Reshaping a minibinder against SecB

The surface this binder covers on SecB, a protein-export protein from Aeromonas hydrophila subsp. hydrophila, includes a strand near the N-terminus, a neighbouring helical stretch and the loops around them. It offers both hydrophobic side chains and backbone groups free to form hydrogen bonds.

Target sequence: MAEEINNQEVQPEFHIQRVYTKDVSFEAPNTPHIFQKEWQPDVKLDMDTKTNILADSVYEVVLTLTVTCKLETETAFLCEVQQAGIFTIGNLPEPQLAHCLAAFCPNILFPYAREAVSNLVSKGSFPQLNLAPVNFDALFAQHMAQAQAQQATAEA

The 72-residue starting binder: GSHSSEYSPEELEEMRAELKAEIRELLEELGPKNPYVEALLEFMLYMVEYVSNESFEEIYPHFAAIIEQLAQ

The two are predicted to dock like this:
């Protein structure tokens, strides 16, 4: 094993330490009669991102994905997944770190959250959903809104 | 010493150069239209330029996926 020389922290570093499902919920409140309805799904997808600093250069990012599926006005199912990862992110200037935490890390977590949703939908005996690719504008806008809300609360 | 990298340093340099070219092309096309996409692409360009080879190998498939999505 090559001996580690004290690497200068000048190079940015990025490592995925762990990816895990933190929480799941699934409800199908109108079974069994909902199965008799024509499958014309109206799907709403909501995303939320939370970041926790665990140590110097070590972060937990939690992506919450909420999926509501309706047939006309009646709920077929409601599904929520909290998908998390632990990331080591070193030597990034603050603007790049903010984008990394707000956009890049959630992009890594999204396929796992999507798989978890797909598995739950399948277990509910509903047809598969093809979730749209992550909307980076929506994720960044949500991050900015959350940062502004946290700033206002802390100052109040 | 021995490590489990899939790529030689020369291959990684070529992969970085190719990825930077793709990011710059998208940045010229999409950056003026959407400031959030501009910021993401600038972040990606920074990372491809400066990260260590070990970190680059780790981020590469994720960056490639983002580029594919944006190019649609």
């Amino acid at each position: 094993m090559a001996e580690e020389i004290n690497n200068q922290e000048v190079q940015p570093e990025f490592h995925i330490q762990r990816v895990y499902t933190k929480d799941v919920s699934f409800e199908a409140p109108n079974t069994p009669h909902i199965f008799q309805k024509e499958w014309q799904p109206d799907v709403k997808l909501d995303m939320d991102t939370k970041t926790n600093i665990l140590a110097d250069s070590v972060y937990e990012v939690v992506l919450t994905l909420t999926v509501t599926c309706k047939l006309e006005t009646e709920t077929a199912f409601l599904c929520e997944v909290q998908q998390a990862g632990i990331f080591t992110i070193g030597n990034l200037p603050e603007p790049q770190l903010a984008h990394c935490l707000a956009a890049f890390c959630p992009n890594i977590l999204f396929p796992y959250a999507r798989e978890a949703v797909s598995n739950l939908v399948s277990k509910g005996s509903f047809p598969q959903l093809n979730l749209a690719p992550v909307n980076f504008d929506a994720l960044f806008a949500q991050h900015m809104a959350q940062a502004q809300a946290q700033q206002a609360t802390a100052e109040a | 010493g021995s490590h489990s990298s899939e790529y030689s340093p020369e291959e990684l340099e070529e992969m970085r150069a190719e990825l930077k070219a793709e990011i710059r092309e998208l940045l010229e096309e999409l950056g003026p239209k959407n400031p959030y996409v501009e910021a993401l692409l600038e972040f990606m360009l920074y990372m491809v330029e400066y990260v260590s080879n070990e970190s680059f190998e780790e981020i590469y498939p994720h960056f490639a996926a983002i580029i594919e999505q944006l190019a649609q």

The binder meets SecB through its second and third helices and the loop between them. Each variant adds script-chosen mutations to the current lead, the best design so far, and replaces it only by ranking higher. Every structure and outcome here is computed, and none is measured.

What do E38A, L40Q, Y50M and I66M do? In helix 2, E38 has no stable contact, L40 grazes SecB's A103 and Y50 rests on its P12. In helix 3, I66 lies against target F104 and N107.

Prediction: The variant ranks higher and becomes the current lead. Both methionines keep their predecessors' partners, Q40 meets target D137, and binder Y36 gains target A138. Glutamine may suit its polar neighbour and flexible methionine may fit more closely, but no single mutation can take credit.

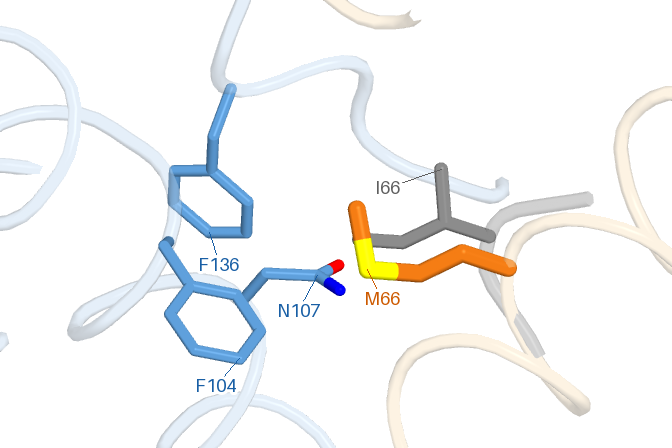
I66M, with the old side chain in gray and the new in orange, beside SecB's F104, N107 and F136 in blue. The close-ups each come from a single predicted structure, whose polar contacts are dashed; a bond that most other predictions lack is treated as absent in the text.

How about Y36M, A39Y, Y46L and H62L? Y36 touches target A138 and A141, A39 brushes target H99, Y46 covers target L92, P93 and Q96, and H62 meets target I16, F104 and I108.

Prediction: It ranks about the same, so the lead stays. The binder shifts and Y39 hydrogen-bonds to target H99, while the smaller L46 loses target P93. Gains and losses may cancel.

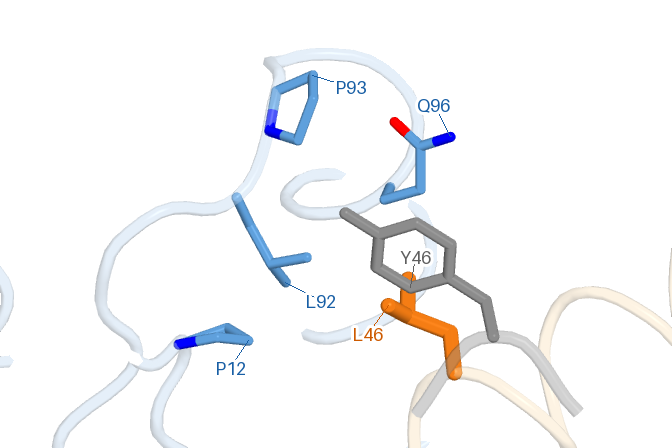
Y46L with SecB's P12, L92, P93 and Q96.

What follows from A39S, S52N, E54R and F63M? A39 skims target H99, and loop residue S52 hydrogen-bonds to target P12 and E13. In helix 3, E54 leans on target H15 and F63 on target F104.

Prediction: This set ranks higher and is carried forward. N52 keeps the backbone bond to target P12 and trades the bond to target E13 for contact with neighbouring Q11. R54 and M63 keep the same partners, S39 stays marginal, and binder Y36 gains target D137. A better loop fit is one possible reason.

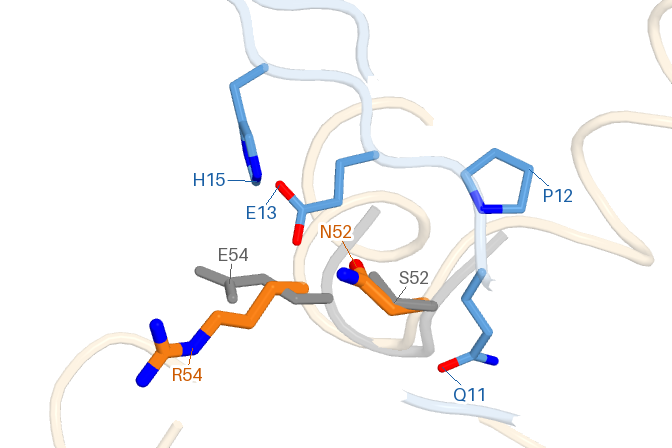
S52N and E54R along SecB's Q11, P12, E13 and H15.

Do E28R and E29V in helix 1, with A65I in helix 3, make a difference? None of the old residues steadily touches SecB.

Prediction: The ranking hardly moves. I65 only just reaches target P111, and the other two remain out of contact, which may explain why.

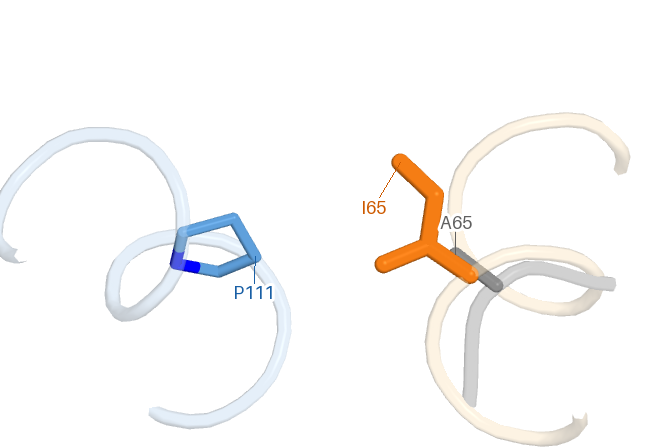
A65I near SecB's P111.

What about E28R, A38E, S39A and R54A? The first two sites are off the interface, S39 grazes target H99 and D137, and R54 rests on target H15.

Prediction: It is about level with the current lead. A54 gives up most contact with target H15, suggesting that a long side chain is dispensable there.

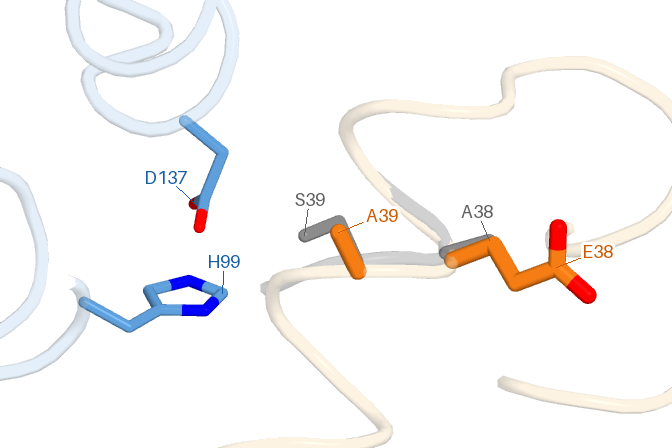
S39A and A38E with SecB's H99 and D137.

How do S39A, M50R, L70I and A71R fare? S39 makes only light contact, M50 sits on target P12, and L70 and A71 have no regular partner.

Prediction: There is no clear change. R50 still meets target P12, probably because arginine's hydrocarbon stem can stand in for methionine.

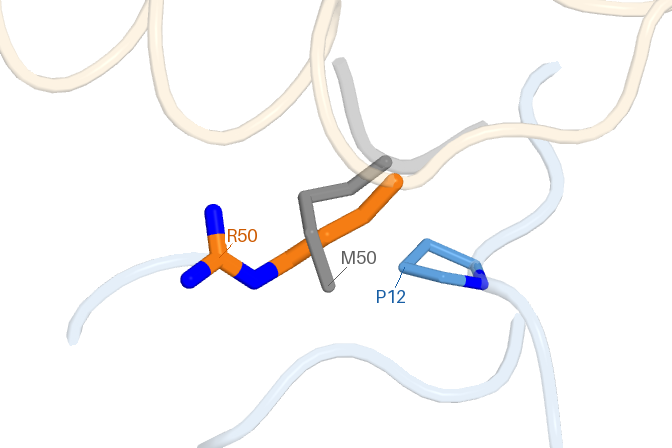
M50R beside SecB's P12.

What happens with S39Y, S55W and I59W? S39 lies at the margin. In helix 3, S55 nestles against target E13 and F14 and hydrogen-bonds to the latter's backbone, while I59 bridges target F14 and F104.

Prediction: The variant ranks far lower, and the binder cannot be placed reliably. Tryptophan may be too bulky at either helix 3 site, and at 55 it also removes serine's hydroxyl.

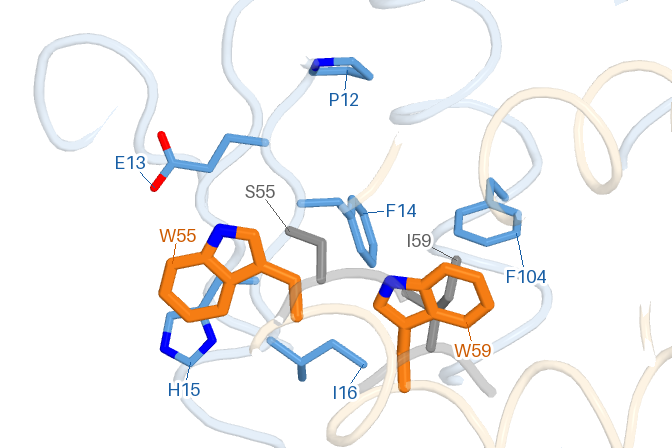
S55W and I59W with SecB's P12 through I16 and F104.

And Y36M, Q40R, M50W and S55L? Y36 touches target D137 and A138, Q40 hydrogen-bonds to that same aspartate, M50 meets target P12, and S55 holds the target strand.

Prediction: It ranks far lower, with no trustworthy arrangement of the complex. Like the previous variant, it enlarges S55, which hints that the strand needs a small polar partner, though the other mutations may contribute.

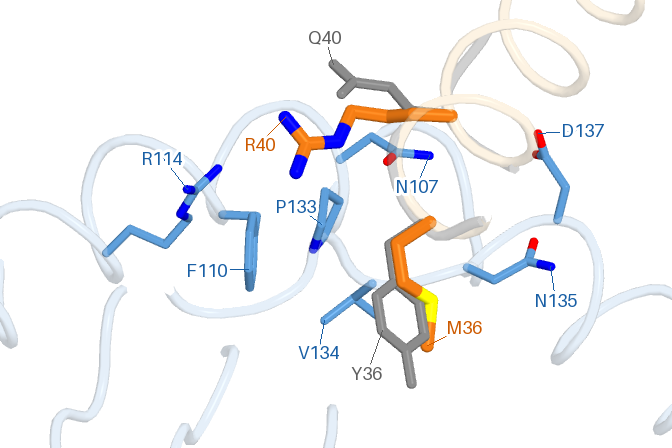
Y36M and Q40R, with the old binder overlaid on the new pose, near SecB's N107, R114, N135 and D137.

Where do G1S, Y36D, V37I and M50K land? G1 is off the interface, Y36 contacts target D137 and A138, V37 brushes target N135, and M50 covers target P12.

Prediction: They land roughly even with the current lead. D36 keeps only target A138, and K50 stays on target P12. Both sites appear tolerant of charge.

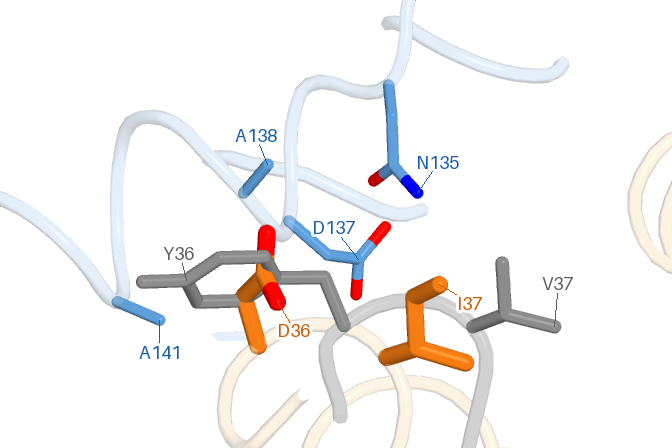
Y36D and V37I with SecB's N135, D137, A138 and A141.

What comes of S39K, Q40E, N52S and Q69D? S39 and Q40 sit by target D137, N52 holds target Q11 and P12, and Q69 skims target R114 and P133.

Prediction: The rank is essentially unchanged. K39 hydrogen-bonds to target Q148, E40 to target H99 and N107, and S52 to target E13. These bonds may merely compensate for contacts lost around target D137 and P12.

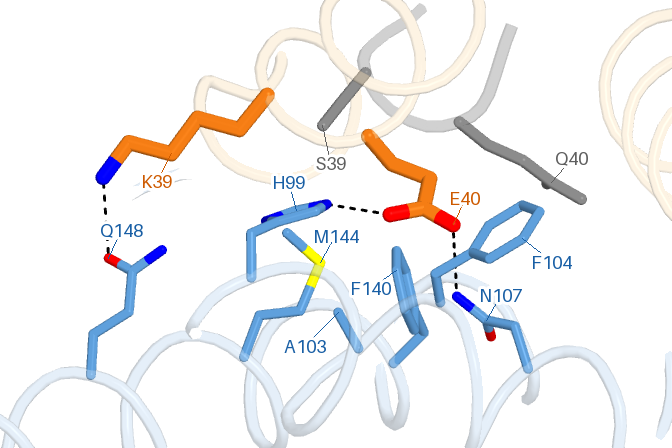
Q40E and S39K among SecB's H99, F104, N107, F140 and Q148.

Do H3Y, V48A and L70I matter? They fall in the N-terminal loop, helix 2 and helix 3, at sites without steady target contact.

Prediction: The variant ranks slightly higher and becomes the current lead. The new residues do not engage SecB either, so contacts do not explain the gain.

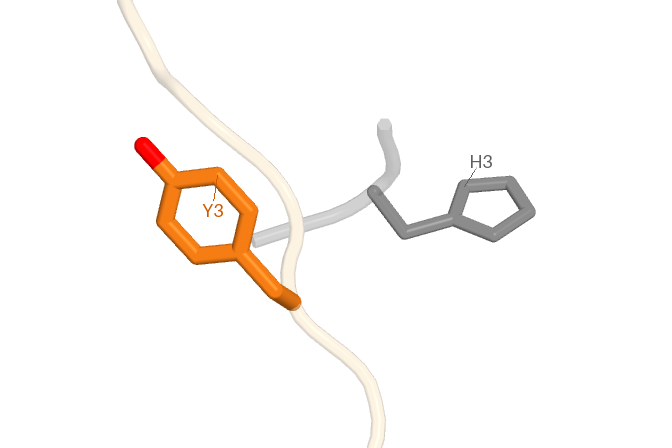
H3Y, with the old binder overlaid on the new pose and no SecB residue close enough to draw.

What is the effect of S39E, M50Y and M66I? S39 now rests on target D137, M50 on target P12, and M66 on target F104 and N107.

Prediction: This one ranks lower. Y50 and I66 keep those partners, but E39 and binder Y36 lose target D137, and binder I59 loses target F104. Glutamate may repel the aspartate, or branched isoleucine may fit less well.

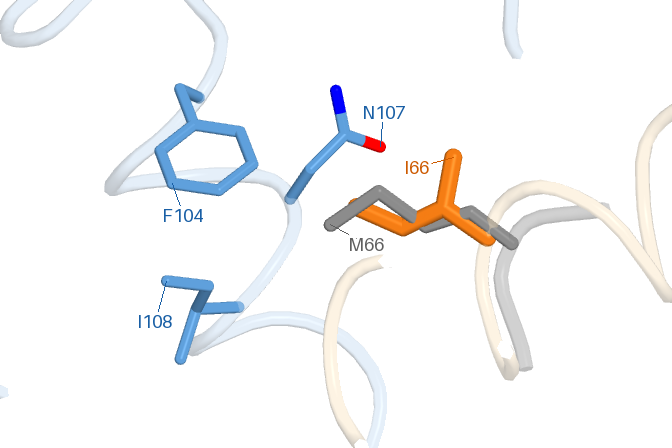
M66I against SecB's F104, N107 and I108.

How do A17E, E42G and M50R compare? Of the old residues, only M50 contacts the target, at P12.

Prediction: They make little difference. R50 preserves that contact and the others stay off the interface, again suggesting latitude at position 50.

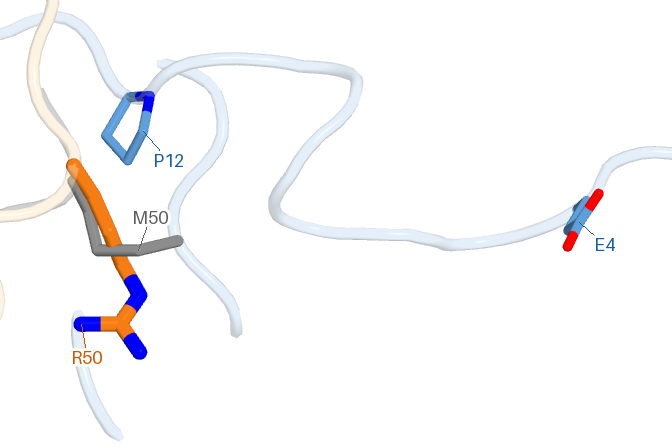
M50R with SecB's E4 and P12.

What about F43W, V51I and N52S? F43, in helix 2, sits among target Q96, H99, C100 and F104. V51 and N52 both meet target P12.

Prediction: The combination ranks lower, although W43 hydrogen-bonds to target Q96's backbone and both loop residues retain target P12. Binder Y46 loses target L92, and binder M47 loses target F14. The larger ring may displace helix 2, though its effect is not isolated.

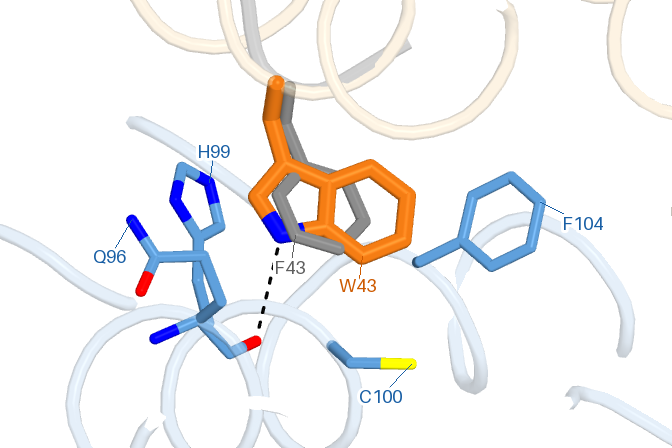
F43W among SecB's Q96, H99, C100 and F104.

Do E10A, N34D, V37I and E42D shift anything? V37 grazes target N135, and the rest lack stable partners.

Prediction: The rank holds about steady. I37 makes the same glancing contact, so these mutations probably lie too far out to matter.

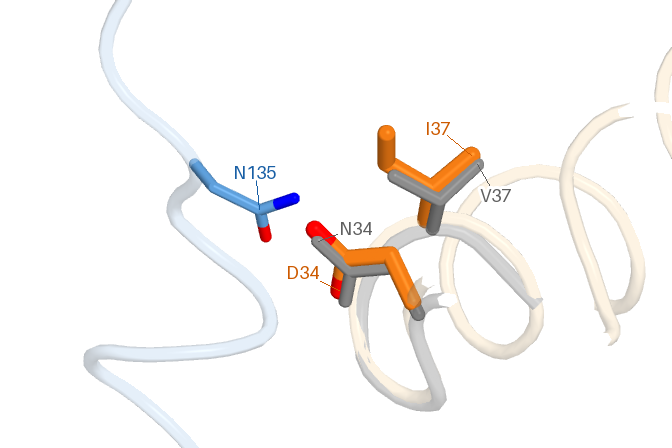
V37I and N34D near SecB's N135.

What do V37L, S39K, M63A and M66L bring? V37 and S39 lie by target N135 and D137. Both methionines press on target F104, and M66 also reaches target N107.

Prediction: The result ranks far lower. L37 and L66 keep their partners and K39 moves to target H99, but A63 loses contact altogether. Reduced hydrophobic cover on target F104 is a likely cause.

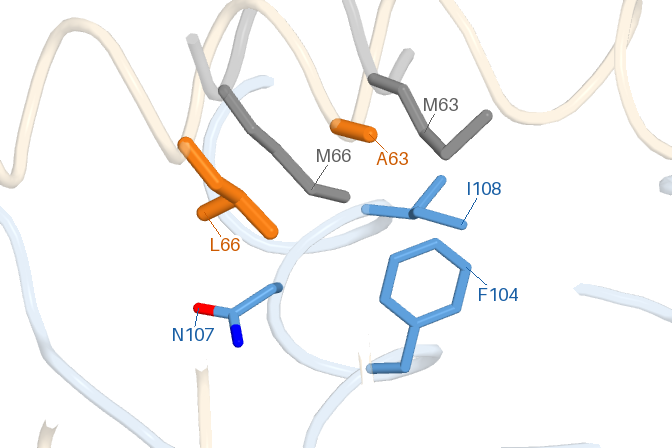
M66L and M63A with SecB's F104, N107 and I108.

How do Q40L, R54S and M66I turn out? Q40 touches target D137, R54 target H15, and M66 target F104 and N107.

Prediction: Together they rank lower. L40 switches to target A103 and F104, S54 nearly leaves target H15, and I66 keeps its partners. Every variant replacing M66 has fallen, suggesting that its unbranched shape matters, although it never changes alone.

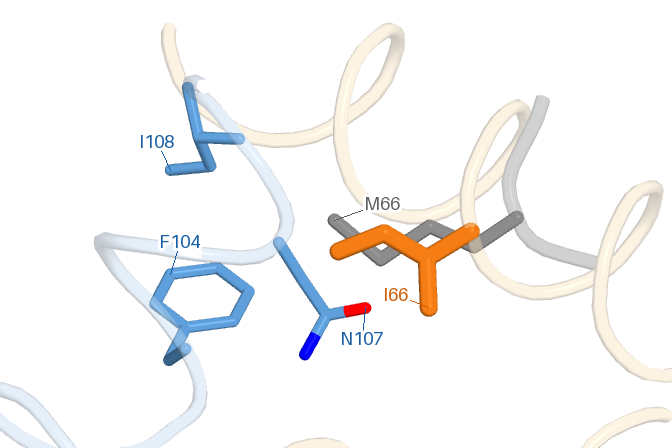
M66I beside SecB's F104, N107 and I108.

What results from E28R, N34D, E42G and M50Y? Only M50 has a steady partner, target P12.

Prediction: It roughly ties with the current lead, and Y50 keeps that contact. The earlier drop with S39E, M50Y and M66I therefore probably owes more to positions 39 or 66.

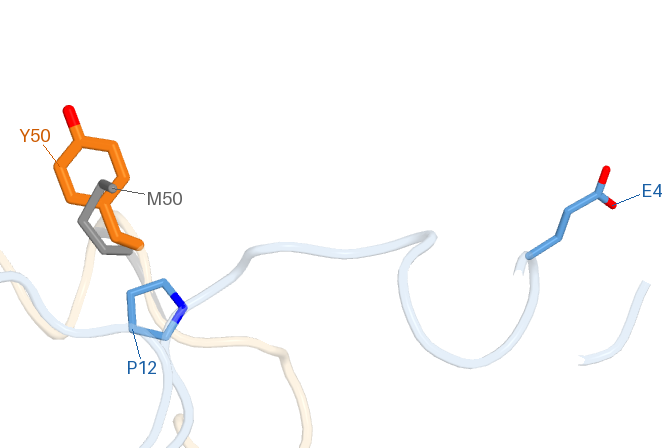
M50Y with SecB's E4 and P12.

The best design overall is the lead completed by H3Y, V48A and L70I, which also carries E38A, A39S, L40Q, Y50M, S52N, E54R, F63M and I66M. It ranks far higher than the start, and its interface is predicted with confidence.

Final sequence: GSYSSEYSPEELEEMRAELKAEIRELLEELGPKNPYVASQLEFMLYMAEMVNNRSFEEIYPHMAAMIEQIAQ

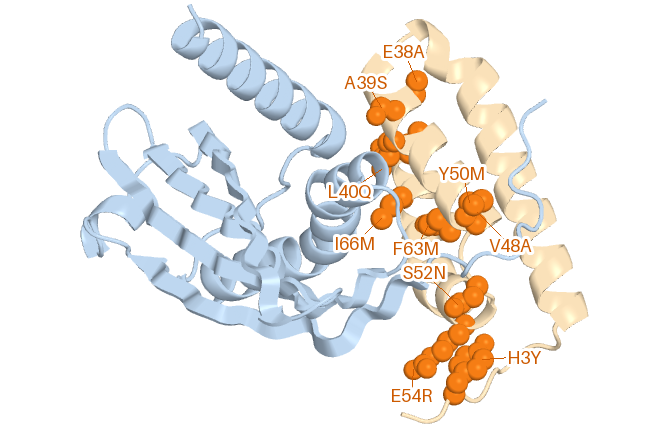
The final complex, with SecB in pale blue, the binder in pale orange and side chains that differ from the start as orange spheres.

The predictions favor a hydrophobic cluster around SecB's F104, built from binder F43, I59, M63 and M66, with long, flexible side chains at the last two sites. Along the target's stretch from Q11 to I16, they favor hydrogen bonds to the backbone: binder N52 to target P12, a small S55 to target F14, and E58 to target I16. Binder Y46 covers target L92 and Q96, while Y36 and a polar Q40 meet target D137. Binder positions 50 and 54 accept varied side chains.

The changes to avoid, all inferred from combined mutations, are bulk at binder positions 55 and 59, tryptophan at 43, alanine at 63 and branched residues at 66. Extra hydrogen bonds do not reliably lift a design, and the predictions favor keeping a close fit against SecB's strand and F104.